# Substitutions in a nanobody designed against Fe2+ transport system protein A

The starting design was a 122-residue nanobody (VHH) modelled against Fe2+ transport system protein A from Rhodospirillales. All structures were computed, and every binding outcome was a prediction from the modelled interface rather than a measurement.

Target sequence: MLVKGGQLLKVIEGTDVPTLASLKKGEQGYIREIGGDSTLKRKLLSMGIVKGVQVSVSHTAPLGDPRIYTLLGYDLSLRNDEAQTITVDLTKD

Starting nanobody: QVQLQESGGGLVQAGGSLRLSCAASGTSRPIDTMGWYRQAPGKERELVAGIDSSGTTKYADSVKGRFTISRDNAKNTVYLQMNSLKPEDTAVYYCAVVVETSPRLREYSFYWGQGTQVTVSS

Here is the predicted structure of the unmutated complex.
Amino acid sequence: MLVKGGQLLKVIEGTDVPTLASLKKGEQGYIREIGGDSTLKRKLLSMGIVKGVQVSVSHTAPLGDPRIYTLLGYDLSLRNDEAQTITVDLTKD
Amino acid sequence: QVQLQESGGGLVQAGGSLRLSCAASGTSRPIDTMGWYRQAPGKERELVAGIDSSGTTKYADSVKGRFTISRDNAKNTVYLQMNSLKPEDTAVYYCAVVVETSPRLREYSFYWGQGTQVTVSS
């Protein structure tokens, strides 16, 4: 169960909506929804990162956090707590 | 621009020891995480060991108990003490550092060294 700012968030465990943080090295996904705070949303939108953008894990820092994601020909670093708020679809037919 | 200078590689007999060093320069910002990766011919680059600014460490299972990572934050230098070396440790070893480029925006950049060859003969 995740709580942010006193808000109760219902986490649906086991049915797992995958997030950027759940991608493994070499796996790819497609942006579904960008959660998180307004600073993260504004940053990603200004870079053209919207629903449907393909994303993969490029590198992981030596302790597993942050990670570098490749999308739109660019590398983007995200802490795992940021990446956890971004849902992805694992296939695009 | 961050630059990494690696040293300490070479040829060593199985059972021997080597100490790798990597000094980072070209940034006034604190280095968040430092580490060592290695790549043998025909294989993917793999994590060997990592250490953050607080001294928390992580090791690949294949090197636990044999390798020790440490860092000197004042010199922005990371070390890898490699003991009980085996032929399967033969690889090019790469230093890596993660620099926080914007604390407010939580942005990081990853930098890689040029690599240093470690060869362990039987």

Numbering is sequential along each chain and follows no antibody scheme. The nanobody surrounded a target loop containing Ala61, Pro62, Leu63 and Pro66. Its framework Tyr37 and Leu47 met target Pro62, while its Thr33, Asp52 and Lys58 met Leu63. From CDR3, Val98 and Phe110 covered target Ala61 and Pro66, and Tyr108 lay against Pro66, Ser77 and Arg79. Binder Asp32, Arg106 and Glu107 formed salt bridges with target Arg79, Asp81 and Lys43, respectively.

All substitutions were in the binder. Each candidate was built from and compared with the baseline, the best design up to that point.

## 1. Positions 51, 108 and 110

Ile51 to Leu, Tyr108 to Phe and Phe110 to Met were together predicted to weaken binding. Lacking a hydroxyl, Phe108 lost the hydrogen bond to target Arg79, and Met110 only brushed the His59–Ala61 stretch that the ring had covered. Either loss could have mattered. Position 51 remained marginal to target Leu63.

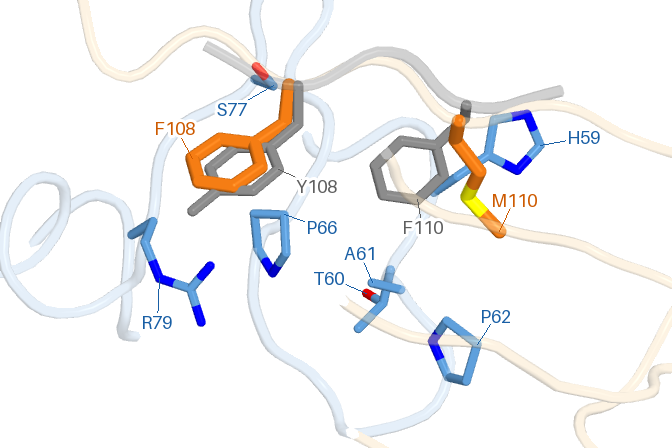
Phe110 to Met and Tyr108 to Phe near target His59, Pro66 and Arg79, with old side chains gray, new ones orange and target residues blue. Here and below, any dashes link polar atoms that lie close in one sampled model; the text counts only contacts that most of the models share.

## 2. Position 107

Glu107 to Leu made the modelled binder stickier toward the target and became the baseline. The salt bridge to target Lys43 gave way to packing on Met47 of the same helix. Exposed charge pairs compete with water, so covering a nonpolar methionine was plausibly worth more.

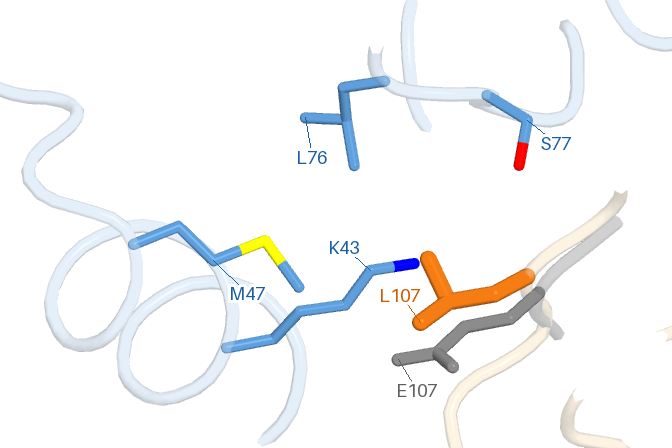
Glu107 to Leu beside target Lys43 and Met47.

## 3. Positions 50, 57 and 105

In a word, the prediction for Gly50 to Trp, Thr57 to Ser and Leu105 to Ile was worse, and by a wide margin. No reliable complex emerged. Gly50 had sat beside target Pro62 and Leu63, where an indole might not fit, although the substitutions could not be judged separately.

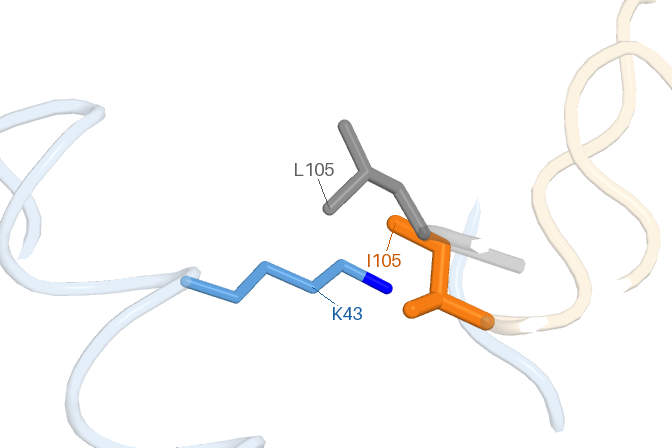
Leu105 to Ile near target Lys43, with the candidate overlaid on the baseline pose.

## 4. Position 33

With Thr33 to Ser, predicted binding improved, and the candidate became the baseline. Removing the methyl group exchanged packing on target Leu63 for light contact with Ala61 and Pro62, and binder Phe110 left target His59. These losses did not explain the gain, though a smaller residue may have let the loop settle more comfortably.

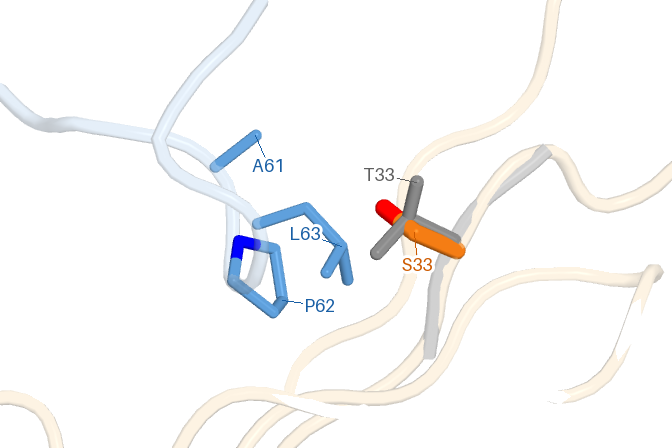
Thr33 to Ser beside target Ala61, Pro62 and Leu63.

## 5. Position 110

For Phe110 to Tyr, the predicted outcome was a loss of affinity. Tyrosine reached target His59 and hydrogen-bonded to the Thr60 backbone, but it left Pro66, and binder Trp112 lost His59. The new bond apparently did not repay the disturbed packing.

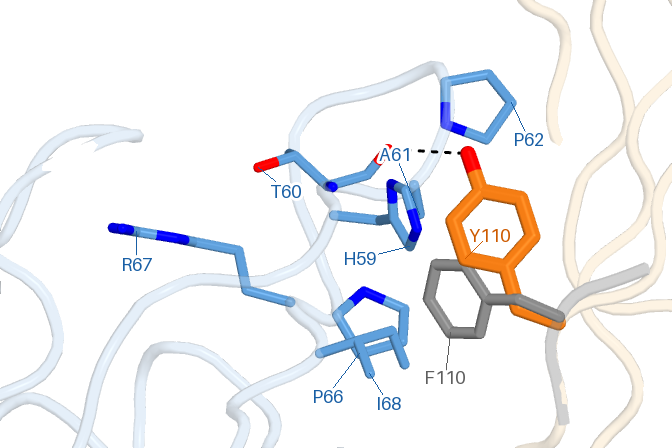
Phe110 to Tyr near target His59, Thr60 and Pro66.

## 6. Positions 32, 35 and 110

Asp32 to Phe, Gly35 to Ile and Phe110 to Tyr ranked as a heavy loser for predicted binding. The candidate could not be placed with confidence. Besides repeating an unfavorable tyrosine, it removed the acid that paired with target Arg79 and added bulk beside Pro62.

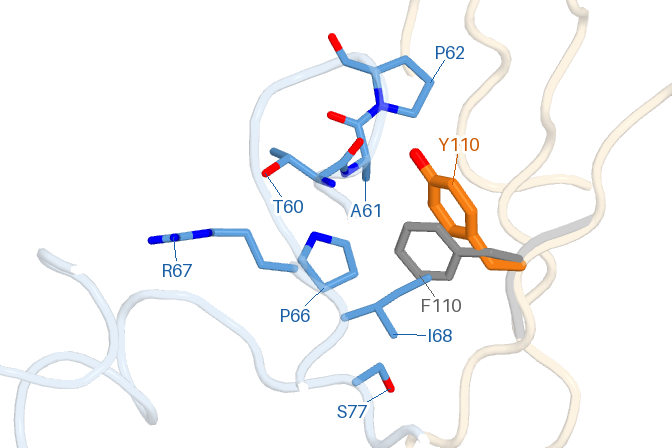
Phe110 to Tyr near target Thr60, Pro66 and Ile68, superimposed on the baseline pose.

## 7. Position 30

Pro30 to Ile was predicted to leave binding about unchanged and was not retained. Neither side chain at this CDR1 position touched the target consistently, so the added hydrophobic surface had no evident partner.

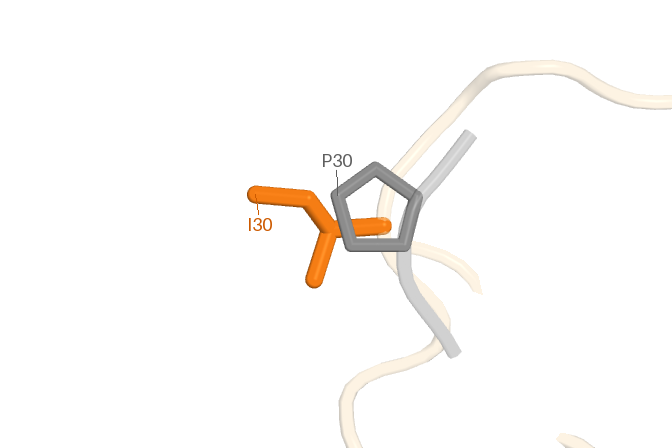
Pro30 to Ile, with no target residue close enough to be drawn.

## 8. Position 50

Gly50 to Leu rendered the binder far less sticky in the model. This substitution alone left no dependable binding pose. The CDR2 glycine had made only slight contact with target Pro62 and Leu63, but its lack of a side chain probably provided room for them.

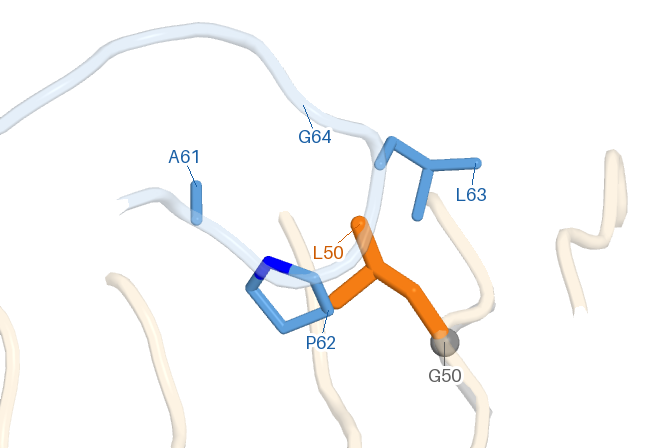
Gly50 to Leu near target Pro62 and Leu63, overlaid on the baseline pose.

## 9. Position 98

The computed verdict on Val98 to Tyr was much worse. Tyrosine kept target Ala61 and Pro66 and added Pro62 and Ile68, while binder Phe110 lost Ala61. The two rings may have competed for one patch; broader contact did not guarantee a better fit.

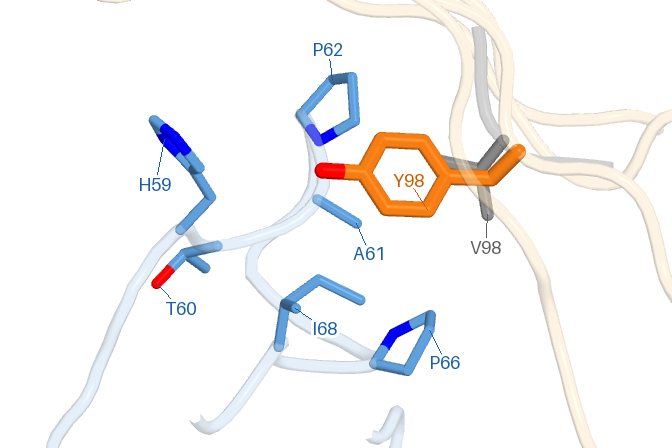
Val98 to Tyr among target Ala61, Pro62, Pro66 and Ile68.

## 10. Positions 57, 107 and 108

With Thr57 to Ser, Leu107 to Phe and Tyr108 to Asn, predicted binding deteriorated sharply. Phe107 kept target Met47 and added Leu76, and position 57 still only grazed Leu63. Asn108, however, held none of the tyrosine's contacts with target Pro66, Ser77 and Arg79, which was the likeliest cost. Binder Leu105 also lost its backbone hydrogen bond to target Lys43.

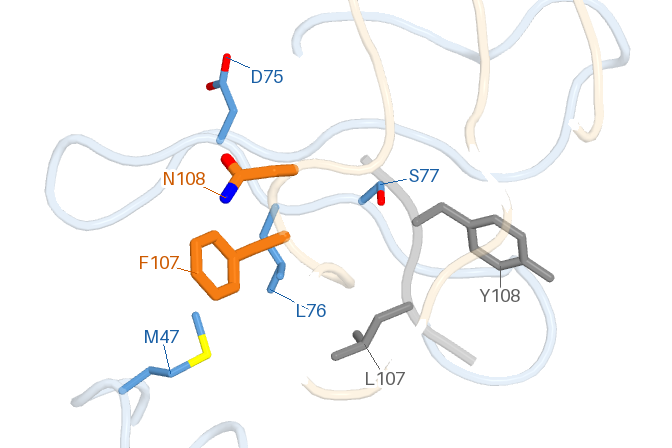
Leu107 to Phe and Tyr108 to Asn near target Met47, Leu76 and Ser77, with the old binder overlaid on the new pose.

## 11. Positions 29, 98 and 110

For Arg29 to Asp, Val98 to Trp and Phe110 to Leu, the predicted outcome was a gain of affinity, and all three entered the baseline. Trp98 extended beyond target Ala61 and Pro66 to His59, Thr60, Arg67 and Ile68, while Leu110 withdrew to His59. Position 29 had no stable contact in either form.

Elsewhere, binder Thr56 gained target Leu63, Tyr37 lost Thr60 and Pro62, and Trp112 lost His59. Shrinking residue 110 may have made room for a large ring at 98, as candidate 9 had not, but no substitution here was tested alone.

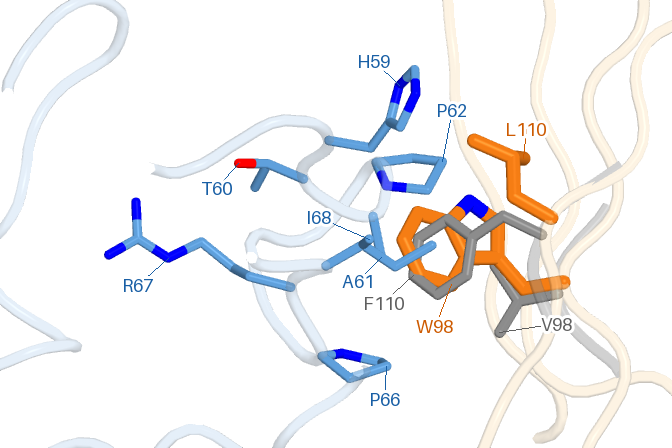
Val98 to Trp and Phe110 to Leu against target His59, Ala61, Pro66 and Ile68.

## 12. Positions 106, 107 and 108

Arg106 to Ser, Leu107 to Val and Tyr108 to Met proved a clear loser in the predictions, falling far below the baseline. No trustworthy pose was found. The candidate removed the charge paired with target Asp81, shortened the side chain on Met47 and removed the ring against Arg79, probably stripping CDR3 of much of its hold.

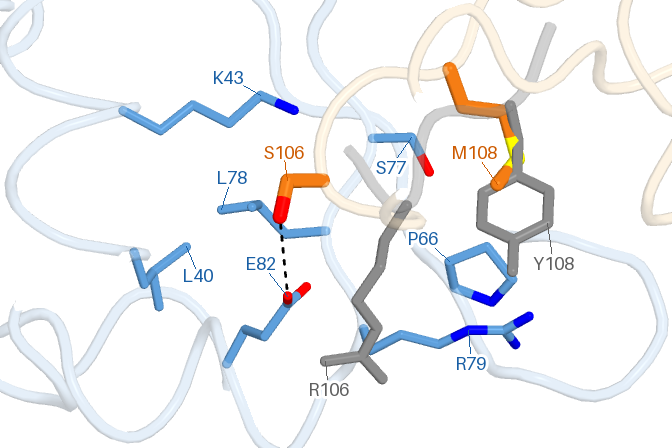
Arg106 to Ser and Tyr108 to Met near target Pro66, Ser77, Arg79 and Glu82.

## 13. Position 105

Leu105 to Ile was predicted to weaken binding. The backbone hydrogen bond to target Lys43 persisted, so the contacts offered no explanation. Isoleucine branches closer to the main chain and may have suited the CDR3 conformation less well.

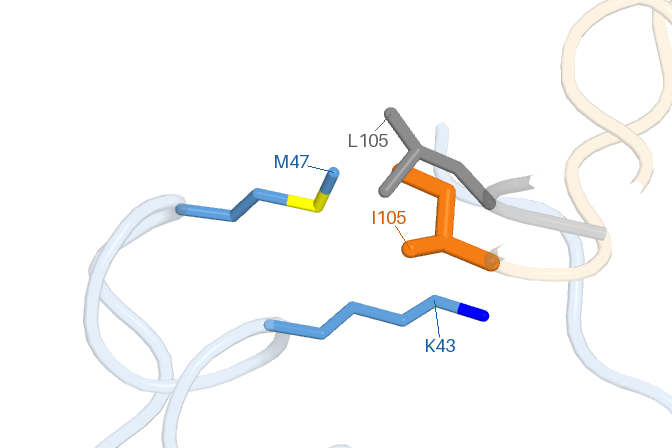
Leu105 to Ile near target Lys43 and Met47.

## 14. Positions 33, 35 and 107

Ser33 to Leu, Gly35 to Leu and Leu107 to Tyr left the modelled binder much less sticky, with no credible pose. Both small CDR1 residues had bordered target Pro62, so enlarging them may have crowded the loop. Any separate effect of a tyrosine near target Met47 remained unknown.

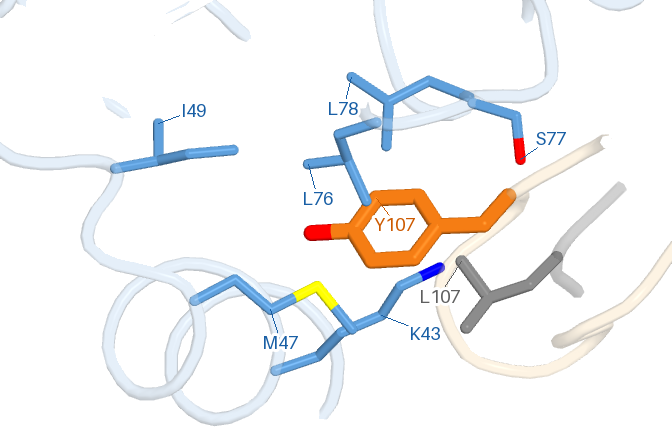
Leu107 to Tyr near target Lys43, Met47 and Leu76, superimposed on the baseline pose.

## 15. Positions 58, 105 and 107

The prediction for Lys58 to Leu, Leu105 to Asp and Leu107 to Ile was, in short, worse. Leu58 only skimmed target Leu63, where lysine had packed, and Ile107 left Met47 for faint contact with Lys43 and Ser77. Asp105 kept the backbone bond to Lys43. Looser packing was a plausible cause, despite two of the new residues being hydrophobic.

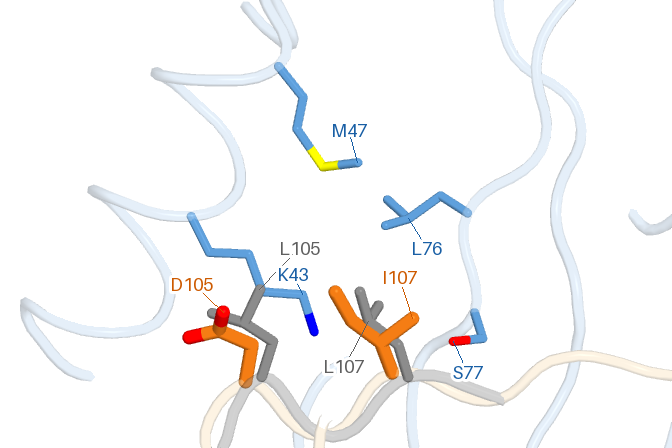
Leu107 to Ile and Leu105 to Asp near target Lys43, Met47 and Ser77.

## 16. Position 50

With Gly50 to Ile, predicted binding fell steeply. As with leucine, the complex could not be modelled reliably, reinforcing the inference that target Pro62 and Leu63 needed this space free.

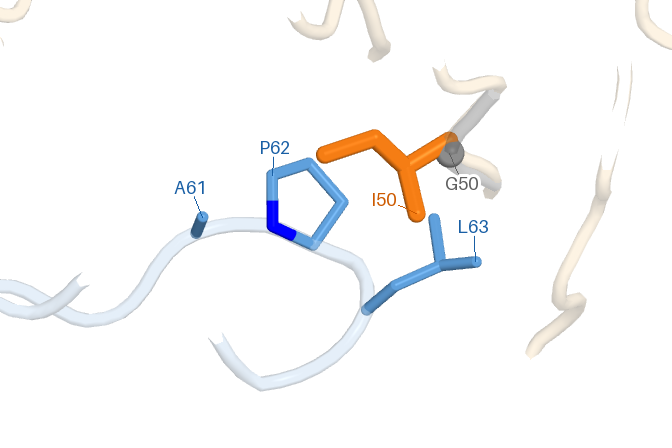
Gly50 to Ile near target Ala61, Pro62 and Leu63, overlaid on the baseline pose.

## 17. Positions 34, 98 and 107

For Met34 to Ile, Trp98 to Phe and Leu107 to Arg, a large loss of affinity was predicted. Phe98 kept most of the tryptophan's partners, exchanging target Arg67 for Pro62, and position 34 stayed marginal. Arg107 abandoned target Met47 for a salt bridge with Glu82 and a hydrogen bond to the Ser77 backbone. As with Glu107, charge pairing may have been a poor replacement for nonpolar packing, although the smaller ring could also have contributed.

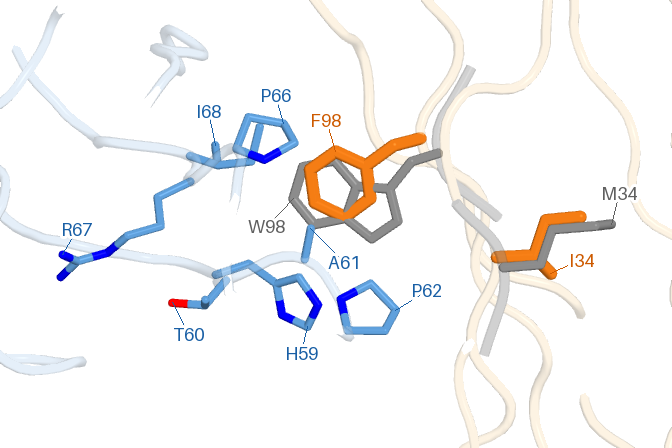
Trp98 to Phe and Met34 to Ile near target Pro62, Pro66 and Arg67.

## 18. Positions 32, 52 and 108

Asp32 to Glu, Asp52 to Glu and Tyr108 to Lys lost badly on predicted binding and yielded no convincing complex. The longer acids may have fitted poorly at target Arg79 and Leu63, and lysine would have replaced a hydrogen-bonding ring with a positive charge beside Arg79.

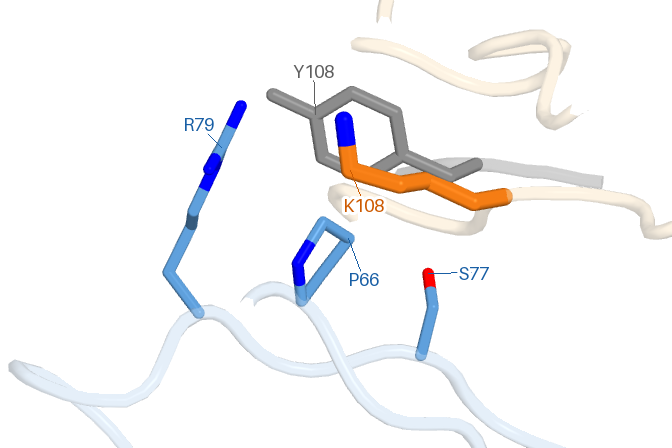
Tyr108 to Lys near target Pro66, Ser77 and Arg79, superimposed on the baseline pose.

## Final design and preferences of the target

Candidate 11 was the best design overall, with a confidently modelled interface and far better predicted binding than the start. It carried Arg29 to Asp, Thr33 to Ser, Val98 to Trp, Glu107 to Leu and Phe110 to Leu. Its framework Glu44 also formed a salt bridge with target Lys25.

Final nanobody: QVQLQESGGGLVQAGGSLRLSCAASGTSDPIDSMGWYRQAPGKERELVAGIDSSGTTKYADSVKGRFTISRDNAKNTVYLQMNSLKPEDTAVYYCAVWVETSPRLRLYSLYWGQGTQVTVSS

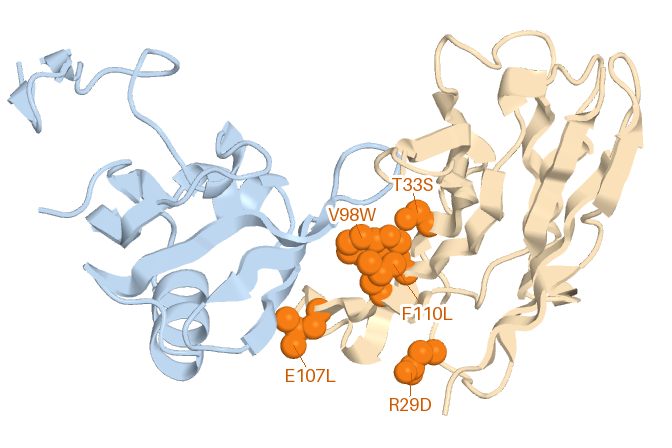
The final complex, with the target pale blue, the binder pale orange and side chains differing from the start shown as orange spheres.

The predictions favored a binder that left room for the target's Ala61–Leu63 loop and packed around it. That meant glycine at binder position 50, serine at 33 and probably glycine at 35, with Leu47, Asp52, Thr56 and Lys58 lining the loop. Over the target's His59–Ile68 surface, they favored a large ring at 98 paired with a smaller neighbor, as in Trp98 with Leu110. At the target helix, leucine was preferred at 107 for packing on Met47, and leucine outperformed isoleucine at 105.

Around target Arg79 and Asp81, the predictions supported keeping binder Asp32 and Arg106 for salt bridges and Tyr108 for both packing and hydrogen bonding, although these were only ever replaced alongside other substitutions. They argued against bulk at position 50, tyrosine at 110, tyrosine at 98 beside Phe110, and giving up nonpolar packing merely to add a polar contact.